The design is an antibody Fv directed at an RNA-binding protein from an unclassified Candidatus Bathyarchaeota archaeon.

Target sequence: MAELRESLGLDLEEFFGTKPRIELLETRDCEVFLSNGKAVLLRMDDNIVPTLLFDEYLPLLPRVVVDMGAIPHICNGADVMAPGILRVEGEFSKDDLVLVVDERHGRPLAVGRALTDSETVKSAKHGRVVKNLHYVGDKIWKTLKKI

Starting design: VH: DVQLQESGPSLVKPSQTLSLTCSVTGDSKRILGWSWIRKFPGNRLEYMGYVSRANVTFYNPSLKSRISITRDTSKNQYYLDLNSVTTEDTATYYCANFFLSYWGQGTLVTVSA VL: DIVLTQSPATLSVTPGNSVSLSCRASQSVDNKLHWYQQKSHESPRLLIKYASSLESGIPSRFSGSGSGTDFTLSINSVETEDFGMYFCQQSQYTLPTFGGGTKLEIK

Folding the sequences together gives this model.
């Protein structure tokens, strides 16, 4: 619990109440934290990353809005490239978690890690700006759906 | 613990902008986002929107483009601007955290000529 | 928008008796239904979060139950300080919505 508060700024009581049922599942590639049967967090090596199922937390993340042409690439594991970005919502620094969303509906596509700060991303014309950590349709996501 | 306090005018004329401030004291580092809610005469509550610590915003679609929620983290202050008000915007306005577990005392704003 | 319908609109009770307040959602909100008390001239006070989790500092005579679309707030042995308005609120969808409230008053 203290590790989650320190890594993500989470107070789990705010999200899940005072006595949540917490489970840890180990997979070949990562550890999955479940709260009341719902997969909410992943441990990937040294990183704690929210899942795309953590509906309560995702709205608090800064967002990178990508055009419709970028969606197939991101949902196939591509990092986010500057030309695919329509806008940035919120503020972030290098290494912060960001939510990658589509332009049409704001649907979460991926959770990524910023490779530079939000102001630089806004003016960038080329290059990789967000590392894709977890996306709709990835191996982890397919595993989470079977739970 | 965390305390929230609304401040601003109690009377606003129609067509003007209603501007309110939420001041946060106490352990504000635990607050991940700030919300505005209003209560109309007749006890109807309406969620207006939020701004997150990462400066992400969401606005109730019913307020269209009239609403702006902003923050100044250096002052621990959070702001509501509601443009082009009418008498139907007369309500008690509350600021709260994102999870709506900490509420300010509320401030009554009357919109009247 | 998700409509929360609270019933009854007004509930008269003699102190010492127990009551139940209903909140019905127009669509499933899973367990993301919360209960608030608001007394005259005060701000809303969170009582129950996630259908049944009692907020710190709230007396144990308050309890909540339900899931999906039907939720109940129960007050065992109502005290004079409990009179006021009670609201339910859902957080399952992007736009939080509130019920119309139940007024708990002395009989």
């Amino acid at each position: 619990m203290a590790e989650l508060r320190e890594s993500l700024g989470l107070d789990l009581e705010e999200f899940f109440g005072t006595k949540p049922r917490i489970e840890l599942l180990e997979t070949r590639d990562c550890e999955v934290f479940l709260s009341n049967g719902k997969a909410v967090l992943l441990r990937m090596d040294d990183n704690i990353v929210p899942t795309l199922l953590f509906d309560e937390y995702l709205p608090l993340l800064p967002r990178v809005v990508v055009d419709m042409g970028a969606i197939p690439h991101i949902c196939n594991g591509a990092d986010v490239m500057a030309p695919g970005i329509l806008r940035v919502e919120g503020e972030f620094s290098k290494d912060d978690l960001v939510l990658v969303v589509d332009e049409r509906h704001g649907r979460p596509l991926a959770v990524g890690r910023a490779l530079t700060d939000s102001e630089t991303v806004k003016s960038a014309k080329h290059g990789r700006v967000v590392k894709n950590l977890h996306y709709v349709g990835d191996k982890i996501w397919k595993t989470l759906k079977k739970i | 613990d965390v305390q929230l306090q609304e401040s601003g005018p109690s009377l606003v004329k129609p067509s003007q902008t209603l501007s309110l401030t939420c001041s946060v004291t106490g352990d504000s580092k635990r607050i991940l986002g700030w919300s505005w809610i209003r209560k109309f005469p007749g006890n109807r509550l309406e969620y207006m929107g939020y701004v997150s610590r990462a400066n992400v915003t969401f606005y109730n679609p019913s307020l269209k483009s009239r609403i702006s929620i902003t923050r100044d983290t250096s002052k621990n202050q959070y702001y509501l601007d509601l443009n082009s008000v009418t008498t139907e915007d007369t309500a008690t306005y509350y600021c709260a955290n994102f999870f709506l577990s900490y509420w300010g005392q509320g401030t009554l704003v009357t919109v009247s000529a | 928008d998700i409509v929360l319908t609270q019933s009854p609109a007004t509930l008269s009770v003699t102190p010492g008796n127990s009551v139940s307040l209903s909140c019905r959602a127009s669509q499933s909100v899973d367990n993301k239904l919360h209960w608030y008390q608001q007394k005259s001239h005060e701000s809303p006070r969170l009582l129950i979060k996630y259908a049944s989790s009692l907020e710190s500092g709230i007396p144990s005579r308050f309890s909540g139950s339900g899931s999906g679309t039907d939720f109940t707030l129960s007050i065992n042995s109502v005290e004079t300080e409990d009179f006021g308005m009670y609201f339910c609120q859902q957080s399952q969808y992007t736009l939080p919505t509130f019920g119309g409230g139940t007024k708990l008053e002395i009989k």

All structures here are models, and every effect on binding is computed rather than measured. Numbering runs sequentially along each chain. H: and L: mark the antibody's heavy and light chains, and residues without a prefix belong to the target.

In the starting design, CDR-H2 lies along Pro59, Leu60 and Pro62 and hydrogen-bonds to Glu91. H:Leu32, H:Phe98 and H:Phe99 cover Phe15 and Leu60 between them, while the light chain hydrogen-bonds to the backbone at Glu13, Phe15 and Thr18. Salt bridges join H:Arg30 to Asp11 and L:Lys32 to Glu56. Each variant is built on and compared with the template, the best design so far, which is initially this one.

Problem 1. What do H:F98L and H:S101K do together in CDR-H3?

Solution. The variant is predicted to bind far more weakly, and it cannot be placed reliably on the target. H:Phe98 packed against Leu60 and H:Ser101 hydrogen-bonded to Glu14. Lysine might seem to suit a glutamate, but its length may be awkward here, or the lost ring may be responsible.

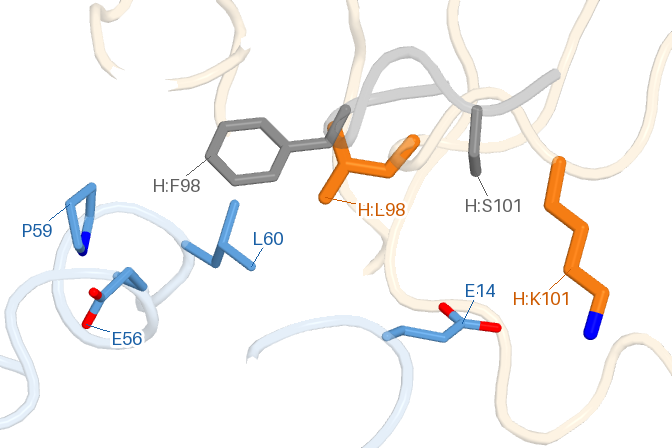
H:F98L and H:S101K near Glu14, Glu56, Pro59 and Leu60, with old side chains gray, new ones orange and target residues blue. Dashes in these pictures mark polar contacts in a single prediction; the text goes by what most predictions agree on, which may be fewer bonds.

Problem 2. How do H:R53K and H:A54F in CDR-H2 affect binding?

Solution. This pair is predicted to bind more tightly and becomes the template. Neither residue at H:53 makes a lasting contact. H:Phe54 keeps alanine's backbone hydrogen bond with Glu91 and its packing on Pro62, and also reaches Leu61. That extra nonpolar contact probably explains the gain, which comes despite L:Lys32 losing its salt bridge to Glu56.

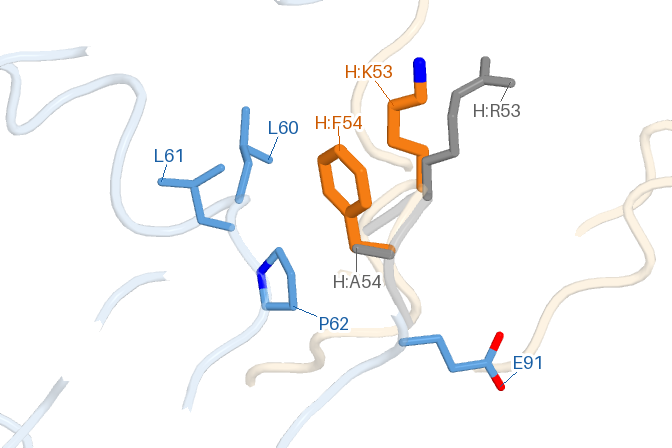
H:A54F and H:R53K beside Leu60, Leu61, Pro62 and Glu91.

Problem 3. What follows from combining H:G33W, H:Y50L, H:N55K and H:F99I?

Solution. Much weaker binding is predicted, with no dependable pose. Tryptophan may crowd Leu60, which H:Gly33 only grazed, and leucine cannot reproduce the H:Tyr50 hydrogen bond to the Pro59 backbone. The residues touching Glu91, Glu14 and Phe15 change too, so no single cause can be assigned.

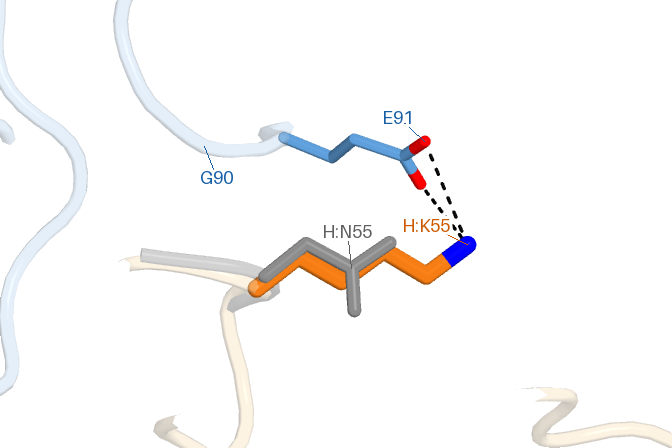
H:N55K with Gly90 and Glu91.

Problem 4. How does a variant with H:R30K, H:K53R, H:F54G and L:T94K fare?

Solution. It is predicted to bind far more weakly, and its position is uncertain. Glycine removes the ring that lay on Leu61 and Pro62 and may loosen CDR-H2. The salt bridge from H:30 to Asp11 could also suffer, whereas the other two positions had no steady contact to lose.

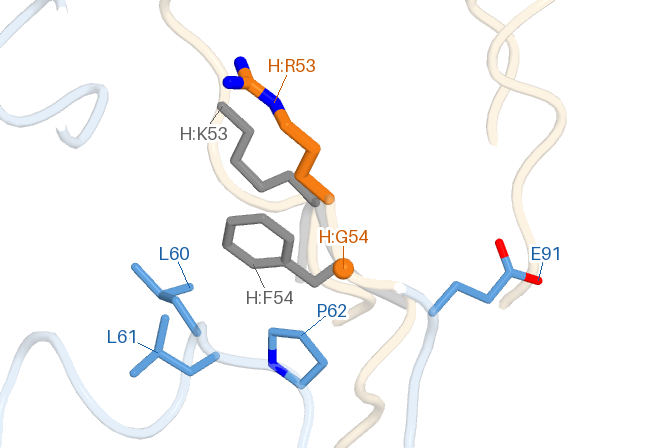
H:F54G and H:K53R near Leu60, Leu61, Pro62 and Glu91.

Problem 5. What does H:N55R do on its own?

Solution. Predicted binding is essentially unchanged, so the template stays. Arginine still packs on Glu91 and replaces asparagine's hydrogen bond with a salt bridge. The charge pair may only just repay the cost of shedding water and immobilizing a long side chain.

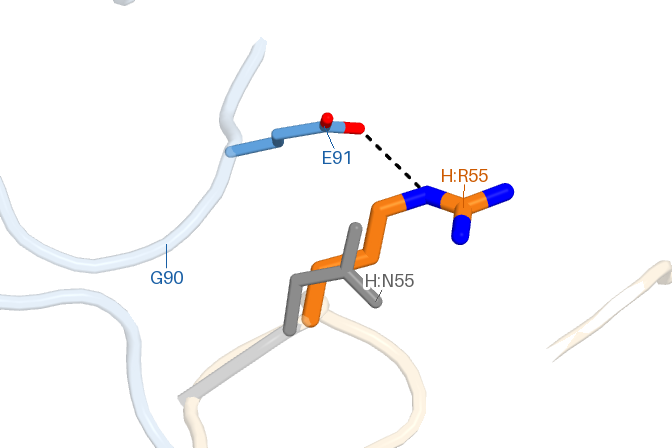
H:N55R with Gly90 and Glu91.

Problem 6. What happens when H:S52T accompanies H:F54G?

Solution. The variant is expected to bind much more weakly. H:Gly54 holds the Glu91 backbone but leaves Leu61 and Pro62 uncovered, and H:Thr52 lacks serine's hydrogen bond to the Leu60 backbone. H:Tyr50 lets go of Pro59 and H:Leu32 of Phe15. A new salt bridge from H:Arg71 to Glu91 apparently cannot make up for these losses.

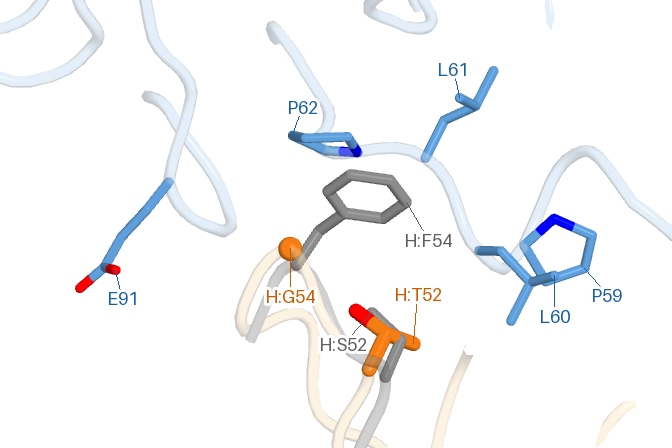
H:F54G and H:S52T with Pro59, Leu60, Leu61, Pro62 and Glu91.

Problem 7. What is the effect of H:S28T, H:R30K, H:F54A and L:Q92E?

Solution. Weaker binding is predicted. Alanine at H:54 gives up Leu61, and H:Lys30 fails to keep arginine's salt bridge to Asp11, although both residues are positive. These are the likely costs, since H:28 and L:92 make no steady contact before or after.

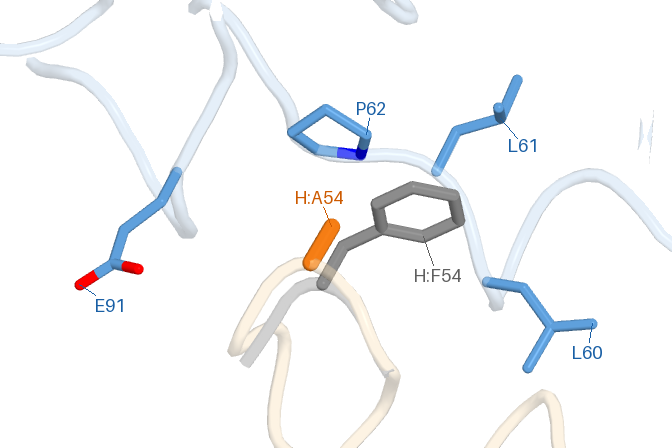
H:F54A beside Leu60, Leu61, Pro62 and Glu91.

Problem 8. Does L:S56Q in CDR-L2 alter binding?

Solution. The variant is predicted to bind about as tightly as the template and is not kept. Glutamine packs on Thr18, which serine only brushed, but this added contact seems to be worth little.

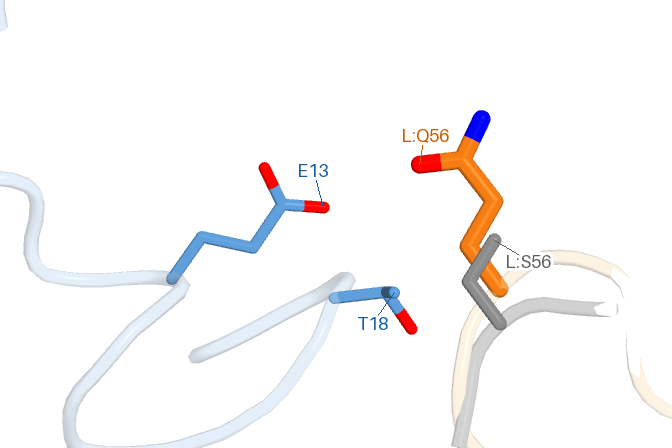
L:S56Q near Glu13 and Thr18.

Problem 9. What comes of H:F99L in CDR-H3?

Solution. Leucine is predicted to bind more tightly, giving a new template. It retains phenylalanine's packing on the helical Glu14 and Phe15 and adds Glu56. Meanwhile H:Phe98 reaches Pro59, L:Tyr50 hydrogen-bonds to Glu56, and H:Arg30 packs on Asp11. The smaller, branched side chain may let the surfaces settle closer together.

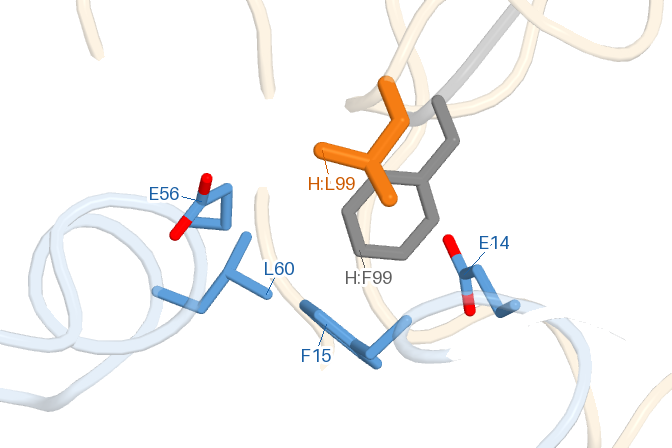
H:F99L among Glu14, Phe15, Glu56 and Leu60.

Problem 10. How do H:R30L, H:S52G, H:F54L and H:L99Y act in combination?

Solution. Together they are predicted to bind more weakly. H:Leu30 cannot pair with Asp11, H:Gly52 has no hydroxyl for the Leu60 backbone, and H:Leu54 touches Pro62 but misses Leu61. H:Tyr99 keeps its packing and adds a hydrogen bond to the Glu56 backbone, but any benefit appears to be outweighed.

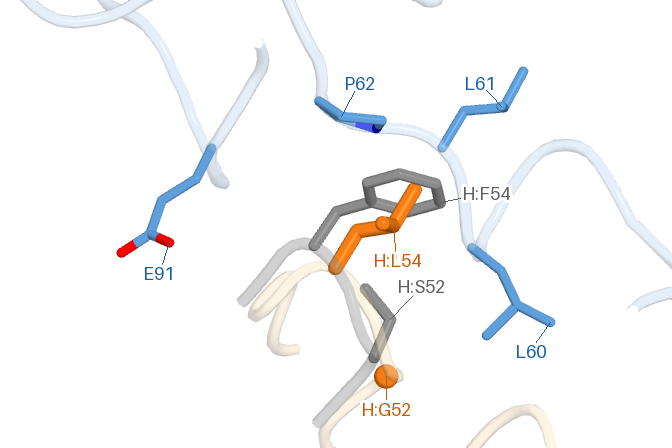
H:F54L and H:S52G with Leu60, Leu61, Pro62 and Glu91.

Problem 11. What does adding a hydroxyl through H:F98Y do?

Solution. Predicted binding hardly moves, and the template keeps phenylalanine. Tyrosine stays on Leu60 and hydrogen-bonds to the Glu56 backbone. However, it loses Pro59 while H:Leu99 loses Glu56, so the gain and losses plausibly cancel.

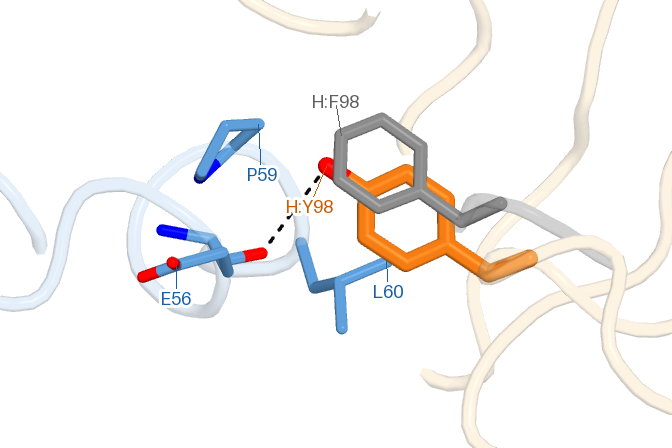
H:F98Y with Glu56, Pro59 and Leu60.

Problem 12. How does H:S52T fare alongside H:F54W?

Solution. The pair is predicted to bind about as well as the template, which stands. Tryptophan spans Leu60, Leu61 and Pro62, threonine preserves the hydrogen bond to Leu60, and H:Arg71 pairs with Glu91. In exchange, H:Leu32 leaves Phe15 and Tyr57, and H:Tyr50 loses its bond to Pro59. The contrast with Problem 6 suggests that glycine was the main liability there.

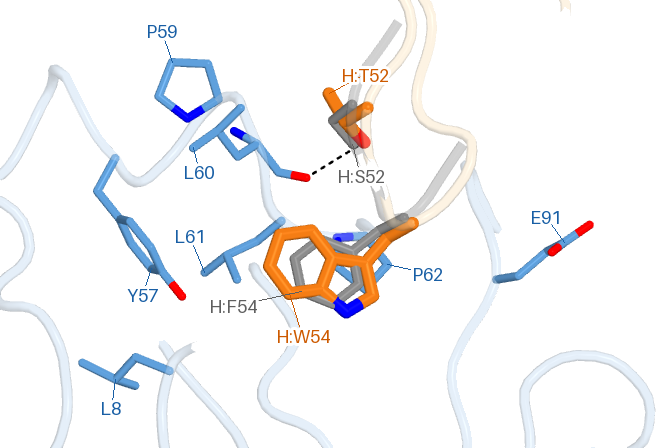
H:F54W and H:S52T with Leu8, Tyr57, Pro59, Leu60, Leu61, Pro62 and Glu91.

Problem 13. What results from H:S52W with H:L99M?

Solution. The variant is predicted to bind far more weakly and yields no trustworthy pose. H:Ser52 sat against Leu60 and bonded to its backbone, so tryptophan probably does not fit. Methionine is a milder change against Glu14 and Phe15, though its share is unknown.

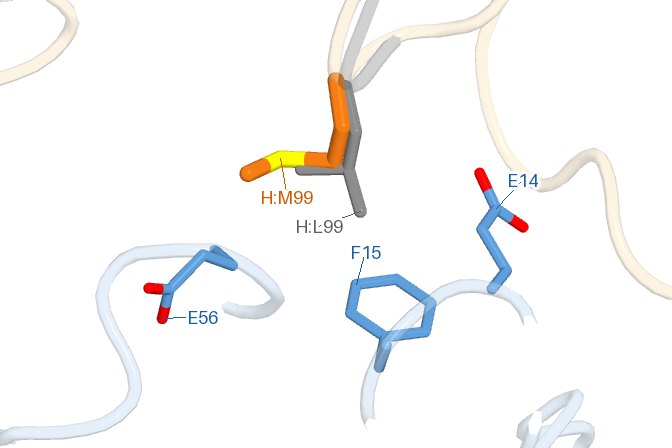
H:L99M near Glu14, Phe15 and Glu56, with the variant laid onto the template's pose.

Problem 14. What happens when H:F98Y joins L:S53D, L:E55Q and L:Q92E?

Solution. This combination is predicted to bind more tightly, and all four substitutions enter the template. H:Tyr98 again bonds to the Glu56 backbone. Where L:Ser53 had no steady contact in the outgoing template, aspartate packs on Gly17 and Thr18 and hydrogen-bonds to both the backbone and side chain of Thr18. L:Lys49, L:Tyr50 and L:Leu54 gain hydrogen bonds nearby, while L:Gln55 only skims Thr18 and L:Glu92 makes no steady contact. Since H:F98Y alone was neutral, the CDR-L2 network is the likeliest source of the gain, although no variant isolates it.

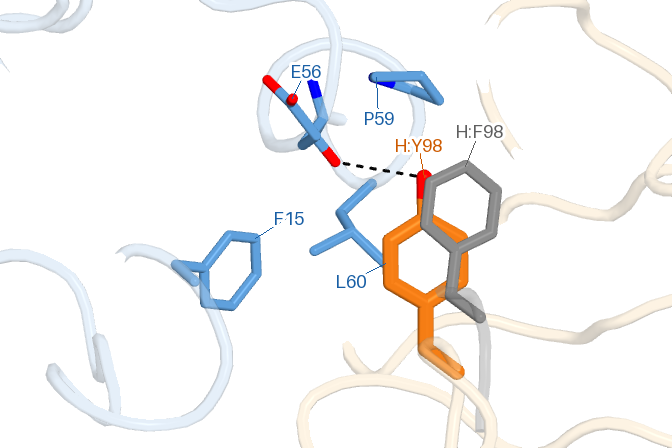
H:F98Y with Phe15, Glu56, Pro59 and Leu60.

Problem 15. How does the template respond to H:Y98T and L:S56N?

Solution. Binding is expected to be weaker. Threonine still touches Leu60 but lacks the ring and the reach to bond with Glu56. Asparagine loses the hydrogen bond that L:Ser56 makes to Glu13 in this template. Either loss could account for the result.

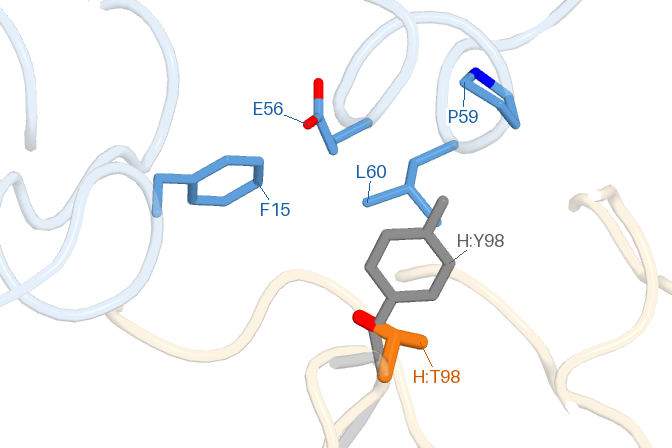
H:Y98T with Phe15, Glu56, Pro59 and Leu60.

Problem 16. What do H:F54H, H:N55S, H:Y98F and H:L99F do together?

Solution. They are predicted to bind more weakly. Histidine and serine each add a hydrogen bond to Glu91, but histidine gives up Leu61. H:Phe98 drops the bond to Glu56, and H:Phe99 reverses an earlier gain while still touching Glu14 and Phe15. The added polar contacts seem not to compensate.

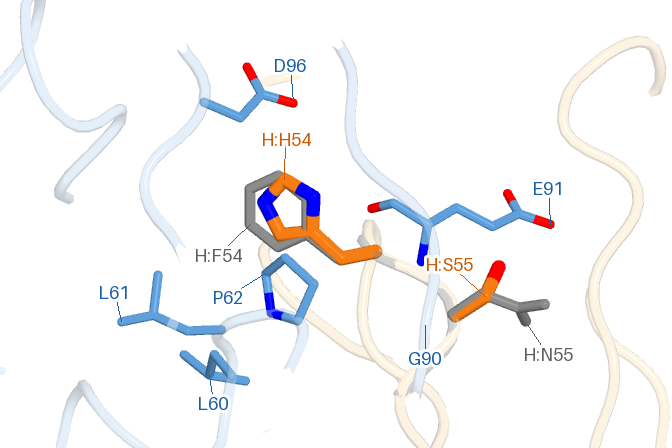
H:F54H and H:N55S with Leu60, Leu61, Pro62, Gly90, Glu91 and Asp96.

Problem 17. What does L:Y50F do in CDR-L2?

Solution. No appreciable change in binding is predicted, and tyrosine stays. Phenylalanine loses the hydrogen bond to the Phe15 backbone but packs on both Phe15 and Phe16, while L:Lys32 loses a salt bridge to Asp55. The wider packing may balance the polar losses.

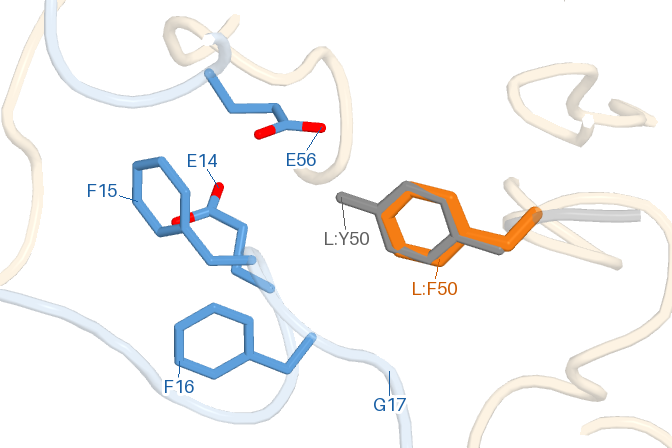
L:Y50F with Glu14, Phe15, Phe16, Gly17 and Glu56.

The best design is the variant from Problem 14, which is predicted to bind far more tightly than the start, with a confidently modelled interface. It carries H:R53K, H:A54F, H:F98Y, H:F99L, L:S53D, L:E55Q and L:Q92E.

Final design: VH: DVQLQESGPSLVKPSQTLSLTCSVTGDSKRILGWSWIRKFPGNRLEYMGYVSKFNVTFYNPSLKSRISITRDTSKNQYYLDLNSVTTEDTATYYCANYLLSYWGQGTLVTVSA VL: DIVLTQSPATLSVTPGNSVSLSCRASQSVDNKLHWYQQKSHESPRLLIKYASDLQSGIPSRFSGSGSGTDFTLSINSVETEDFGMYFCQQSEYTLPTFGGGTKLEIK

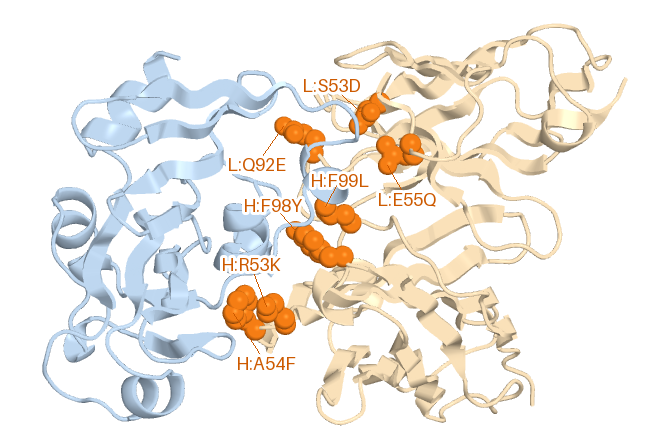
The final complex, with the target pale blue, the binder pale orange and side chains that differ from the start as orange spheres.

For this target, the predictions favor nonpolar packing on Phe15 and Leu60 through Pro62, supported by hydrogen bonds to the target's backbone. H:54 does best with a large aromatic side chain that reaches Leu61, and H:52 with a small hydroxyl-bearing one against Leu60. In CDR-H3, they favor phenylalanine or tyrosine at H:98 and leucine over phenylalanine at H:99, with H:Leu32 also covering Phe15 and Leu60. On the light chain, either ring tried serves at L:50, and the best design anchors Thr18 with L:Asp53 and Glu13 with L:Ser56. It also pairs H:Arg30 with Asp11 and L:Lys32 with Asp55 and Glu56.

The predictions discourage small residues at H:54, tryptophan at H:33 or H:52, and replacing H:Arg30, although all this evidence comes from combined substitutions. An extra salt bridge or hydrogen bond to Glu91 offers little predicted benefit, especially when packing is given up with it.